The starting design is an 86-residue minibinder that rests two helices, and the loop after each, against the bacterial UPF0235 protein A3A21_02210.

Target sequence: MKIYVRAKPKSKKEYVKKLDEIHFEVAVREPPEDGKANQAVIKKLKEYFNLTFADISLVSGNTSKEKVFEINKDV

Starting binder sequence: SSRRMRLLARMLLKKMHQLKQNGFSKENIAQMLGEMIQEMAQGRVQPSEDEEEESEQELYQTIRQNLGPALAQTLMRFFNYLKRLQ

In silico complex, binder last:
Amino acid sequence: MKIYVRAKPKSKKEYVKKLDEIHFEVAVREPPEDGKANQAVIKKLKEYFNLTFADISLVSGNTSKEKVFEINKDV
Amino acid sequence: SSRRMRLLARMLLKKMHQLKQNGFSKENIAQMLGEMIQEMAQGRVQPSEDEEEESEQELYQTIRQNLGPALAQTLMRFFNYLKRLQ
């Protein structure tokens, strides 16, 4: 299953907001540099969906706020 | 079993290559794989039965060359732990 994530790095509040069944907004405190925000976004999604690193992959958007993830678990 | 360890090794190698292709740094990849190894040790990861097996020795060398000795040593300790359970 693919999900579409709008990342908000350097946010004052951290959250995962479900916009619809496949669209999410994820806010993290970490800055975008050095992959810090990407790691934090992945961690937030893992917590939100109760996943391991084996269950989630970044498909596209490594350097973009608009990201696509593949989830290999029924959620 | 030896087969389970080889399947888990294949999963780690595949994940490393995915993260490299997505542009993560060596440091980020090492941290993320370290967490995945911990998840495996906790029994939270099931090996894929459809994956080709990978040699533990080949995985060790690949991790050491690409990500450094610290993660490679952690991986070796994890596989030694799994061998003791068999």

From the binder's first helix, K15 and N22 hydrogen bond to a target strand spanning I56 to L58. The second helix lays M32, E35 and M36 against the target's F53, and the following loop covers the target's T52. Every structure and every effect on binding described here comes from a prediction model, with nothing measured. Each design is compared with its parent, the best design up to that point.

The first substitution, G23->L, lies in the loop between the two helices, where the glycine only grazes the target's N62. It is predicted to destabilize the complex greatly, and no reliable binding pose emerges. Glycine can adopt backbone angles that strain other residues, and this turn may depend on that freedom.

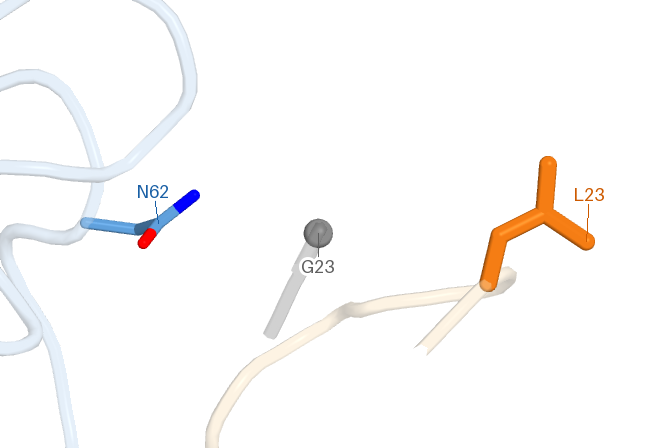
G23->L, overlaid on the parent's pose near target N62, with the old side chain in gray, the new one in orange and the target in blue. Each close-up shows one of several predicted models, with close polar atoms joined by dashes; some don't hold up in repeat predictions, and the text doesn't count them.

In the loop after helix 2, R44->L replaces an arginine that hydrogen bonds to the backbone of target L51 and leans on target T52. This design is expected to be a weaker binder, and its placement on the target is uncertain. Leucine's side chain cannot donate a hydrogen bond, which may account for the loss.

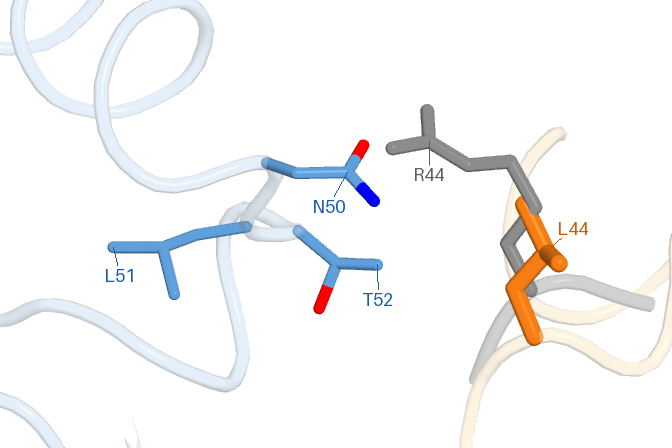
R44->L beside target N50, L51 and T52.

Next door, V45->F changes a valine that also rests on target T52. A much weaker binder is predicted, with no dependable pose. The space beside the threonine probably suits a compact side chain better than an aromatic ring.

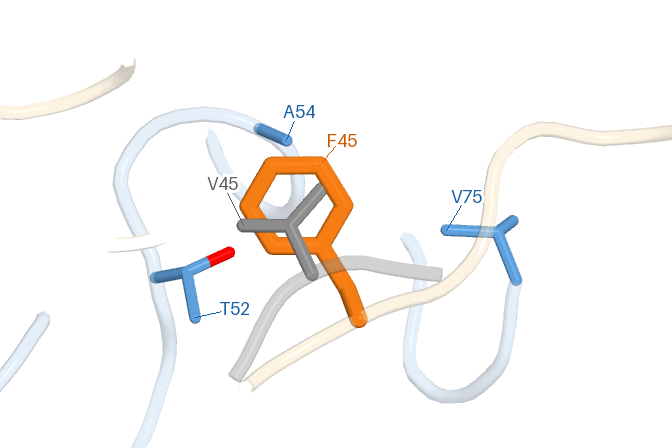
V45->F with target T52, A54 and V75.

E39->A alters a helix 2 glutamate that forms a salt bridge with target K46, touches target T52 and hydrogen bonds to the backbone of target F53. The substitution is predicted to destabilize the complex severely. The binder cannot be placed with confidence, plausibly because a methyl group supplies neither of the carboxylate's polar interactions.

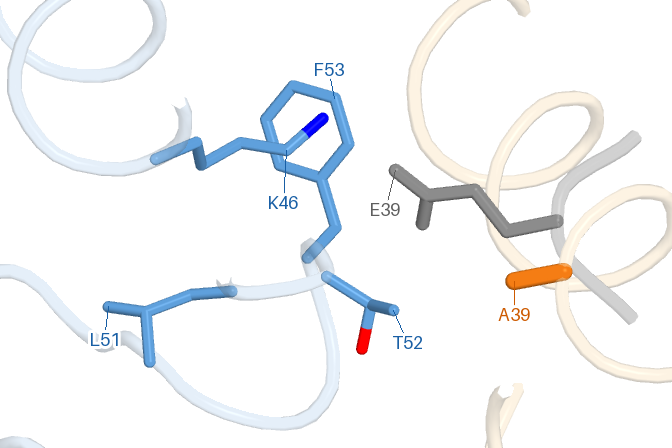
E39->A, overlaid on the parent's pose, with target K46, L51, T52 and F53.

On helix 1, K15->W exchanges a lysine that hydrogen bonds to the target at S57 and at the backbone of F53 and I56. The design is expected to be a far weaker binder and has no well-defined pose. Lysine's amino group can serve several acceptors at once, an arrangement that a rigid indole is unlikely to reproduce.

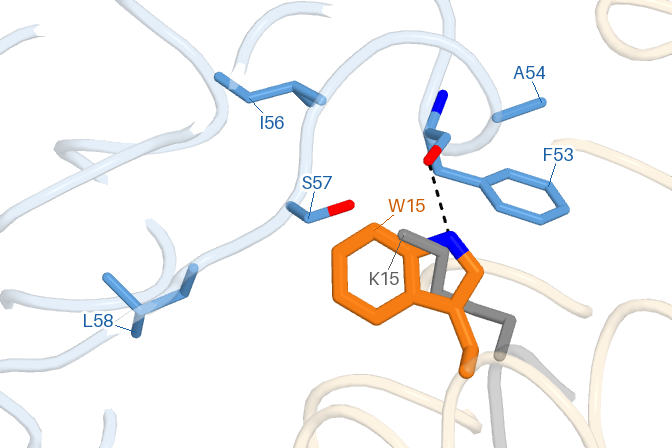
K15->W facing target F53, A54, I56, S57 and L58.

Early in helix 2, N28->L replaces an asparagine lying against target Q39. This is predicted to stabilize the complex greatly, and the design becomes the parent. The leucine settles on target G35, while binder F24 gains contact with target G35 and Q39 and leaves target L58. Hydrogen bonds from binder K15 to target S57 and from the backbone of binder N22 to target N62 drop out. Glycine leaves the surface of a helix exposed, and covering that patch with nonpolar side chains probably outweighs these losses.

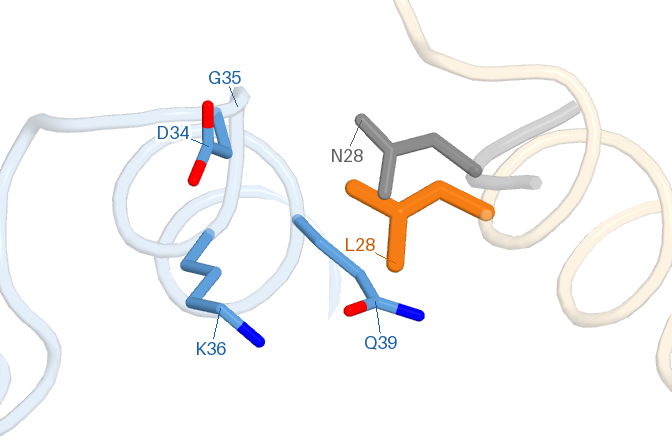
N28->L near target D34, G35, K36 and Q39.

With L28 in place, E39->D shortens by one carbon the glutamate that engages target K46, T52 and F53. The result is expected to be a much weaker binder. Aspartate still touches the threonine but makes neither the salt bridge nor the backbone hydrogen bond. Binder M36 also loses target F53, and binder R44 its bond to target L51, although binder N22 regains its backbone bond to target N62. The charge is unchanged, so reach appears to matter here.

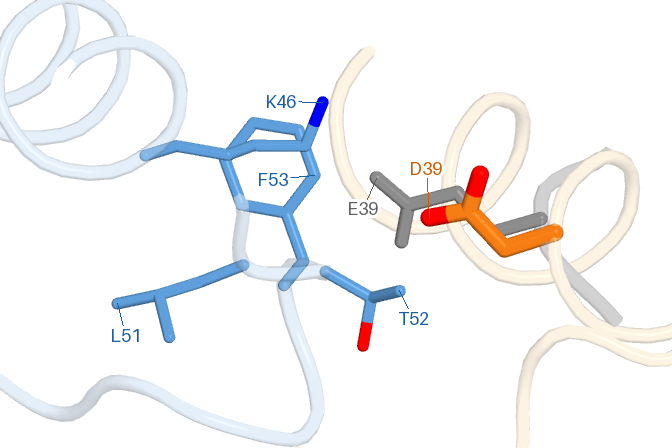
E39->D with target K46, L51, T52 and F53.

Q18->E puts a charge on a helix 1 residue that hydrogen bonds to target S57 in the parent. It is predicted to destabilize the complex sharply. Yet the glutamate keeps that bond, presses against the serine and adds a bond to the backbone of target L58. Elsewhere, binder N22 recovers its backbone bond to target N62, and binder F24 loses target I42. These contacts do not readily explain the outcome, though partly burying a charge may be costly.

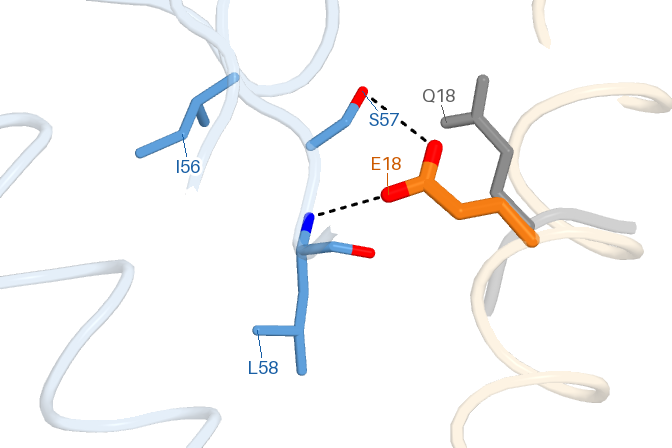
Q18->E along target I56, S57 and L58.

R44->S puts a small polar residue where arginine meets the target's L51 backbone and T52. A far weaker binder is expected. Serine hardly reaches the threonine, and although it can donate a hydrogen bond, it seems too short to make this one.

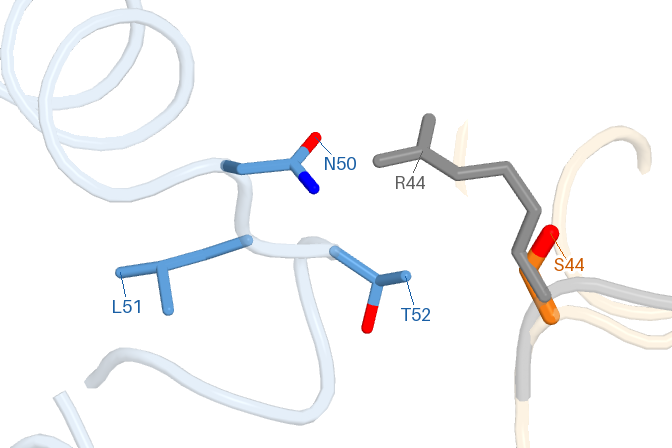
R44->S with target N50, L51 and T52.

E54->V changes a binder loop residue that has no lasting contact with the target. The design is expected to be a stronger binder, so V54 is carried forward with L28. The valine makes no lasting contact either, leaving the gain unexplained by direct interactions. Removing a charge from this very acidic stretch might affect the binder's own conformation.

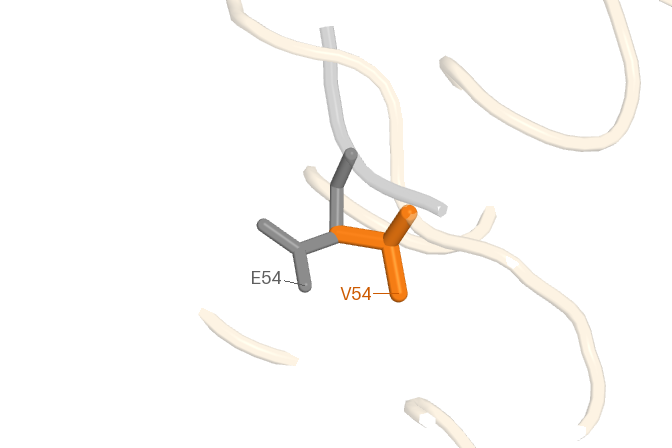
E54->V, with no target residue near enough to show.

R44->F removes an arginine that, in the new parent, hydrogen bonds to target N50 as well as the target's L51 backbone, while resting on target T52. The substitution is predicted to destabilize the complex greatly. The ring only brushes the threonine, and binder N22 loses a hydrogen bond to target N62. Together with leucine and serine, this suggests that the position needs both length and hydrogen bond donors.

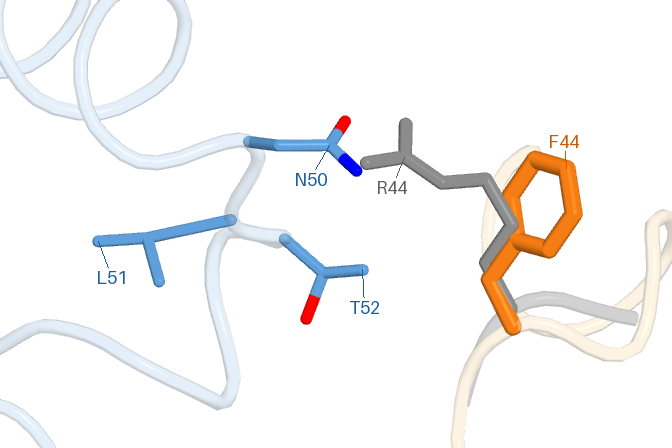
R44->F next to target N50, L51 and T52.

Near the end of helix 1, Q21->H swaps a glutamine in marginal contact with target N62. Predicted stability is essentially unchanged, and the parent is kept. The histidine hydrogen bonds to that asparagine through its own backbone, an interaction that presumably depends little on the side chain.

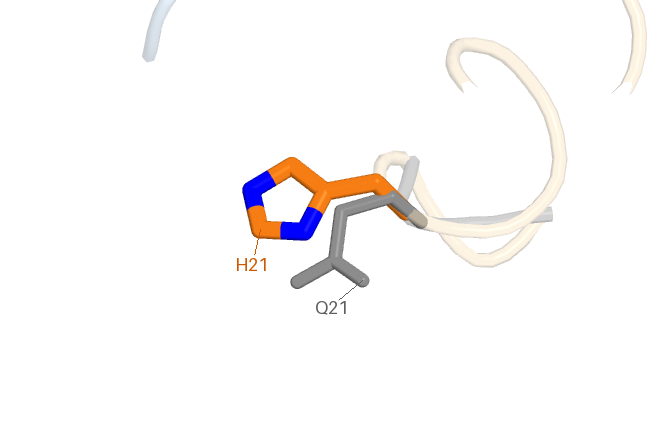
Q21->H, with no target residue close enough to be drawn.

In the middle of helix 2, M32->S replaces a methionine that lies against both Q39 and F53 of the target. This design is expected to be a much weaker binder, and it yields no trustworthy pose. Serine probably leaves a gap where the long nonpolar side chain sits in the parent.

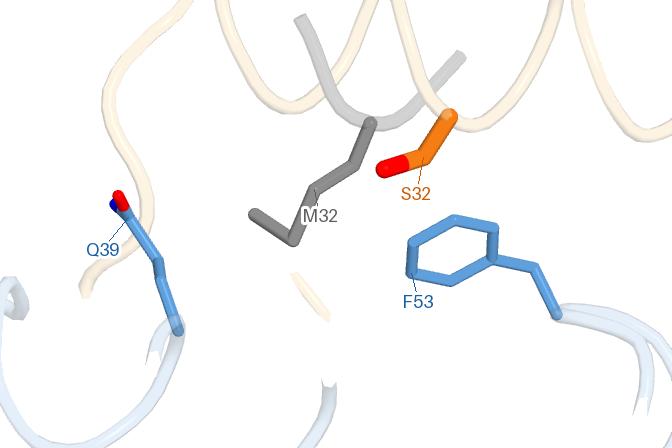
M32->S with target Q39 and F53.

M32->H offers a ring in place of the same methionine's contacts with target Q39 and F53. It is predicted to destabilize the complex severely, again without a reliable pose. Since both a small and a larger polar residue fare poorly, the site likely favors methionine's flexibility and hydrophobicity as well as its bulk.

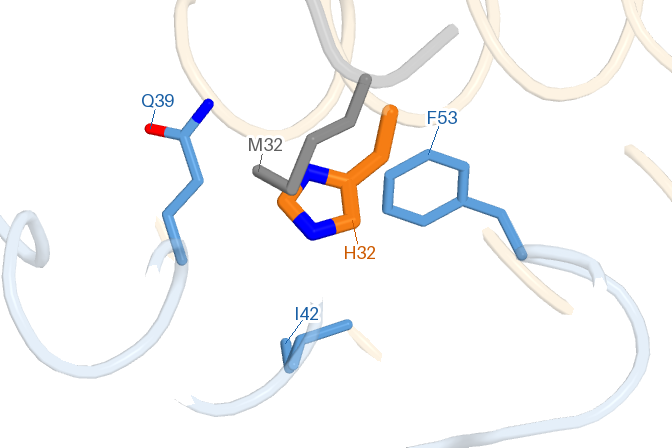
M32->H among target Q39, I42 and F53.

L19->W enlarges a helix 1 leucine that makes no consistent contact with the target. The substitution is predicted to stabilize the complex, and W19 joins L28 and V54 in the parent. The tryptophan reaches target F53, and binder K15 regains its hydrogen bond to target S57. The indole likely helps enclose the phenylalanine, adding cover from helix 1 to that provided by helix 2.

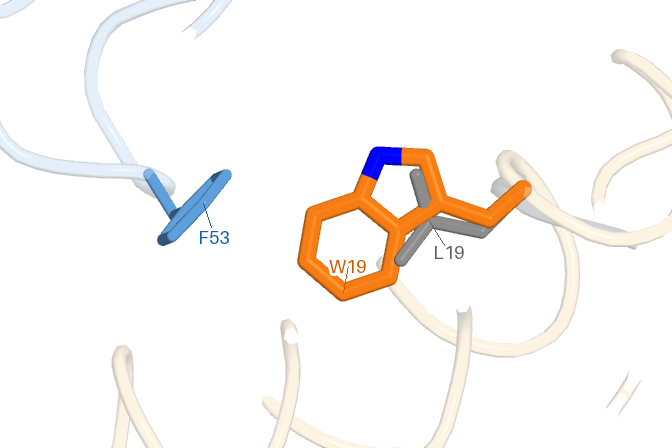
L19->W beside target F53.

E39->W brings a large aromatic residue to the position where glutamate pairs with target K46 and contacts target T52 and F53. A far weaker binder is expected, and no convincing pose is found. Like alanine and aspartate, tryptophan cannot put a carboxylate where glutamate does, which is probably the shared problem, and its bulk may add crowding.

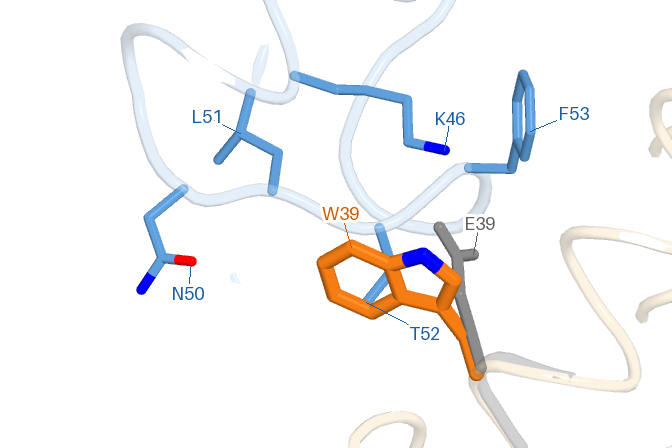
E39->W, overlaid on the parent's pose, with target K46, N50, L51, T52 and F53.

Q46->E adds a negative charge to the loop after helix 2, at a binder residue with no persistent target contact. The design is expected to bind about as well as the parent, which is retained. The glutamate also finds no steady partner, consistent with a position outside the interface.

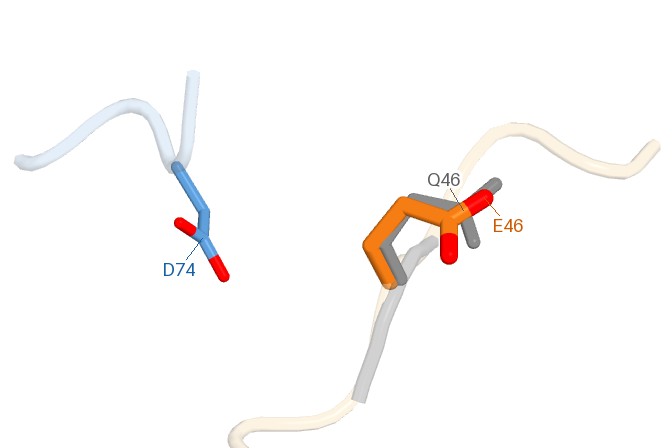
Q46->E with target D74.

The best design overall carries L19->W/N28->L/E54->V. It is expected to be a much stronger binder than the starting design, and its interface is modelled with confidence.

Its sequence is: SSRRMRLLARMLLKKMHQWKQNGFSKELIAQMLGEMIQEMAQGRVQPSEDEEEVSEQELYQTIRQNLGPALAQTLMRFFNYLKRLQ

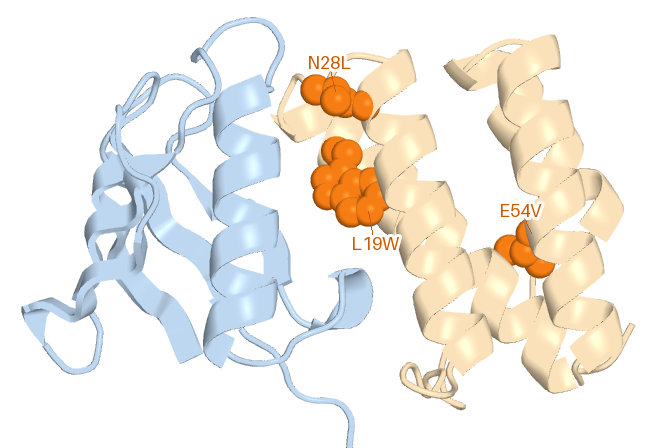
The whole complex, with the target in pale blue, the binder in pale orange and the side chains of L19->W/N28->L/E54->V as orange spheres.

Against this target, the predictions favor nonpolar cover over two patches. One is the target's F53, surrounded by a large aromatic residue at binder position 19 and flexible methionines at 32 and 36, although 36 is not varied here. The other lies around the target's G35, covered by a leucine at binder position 28 alongside binder F24.

Around these patches, the predictions favor long polar side chains that reach the target's backbone: binder K15 for target F53 and I56, binder R44 for target L51, and binder E39 for target F53, with a salt bridge to target K46 as well. The binder's loops do best with glycine at 23, a compact valine at 45 and, for less clear reasons, valine at 54, while positions 21 and 46 tolerate the substitutions tried. The changes to avoid in the binder are shortening the polar anchors or trading them for hydrophobic residues, making position 32 polar, placing an acid at 18, and adding bulk at 23 or 45.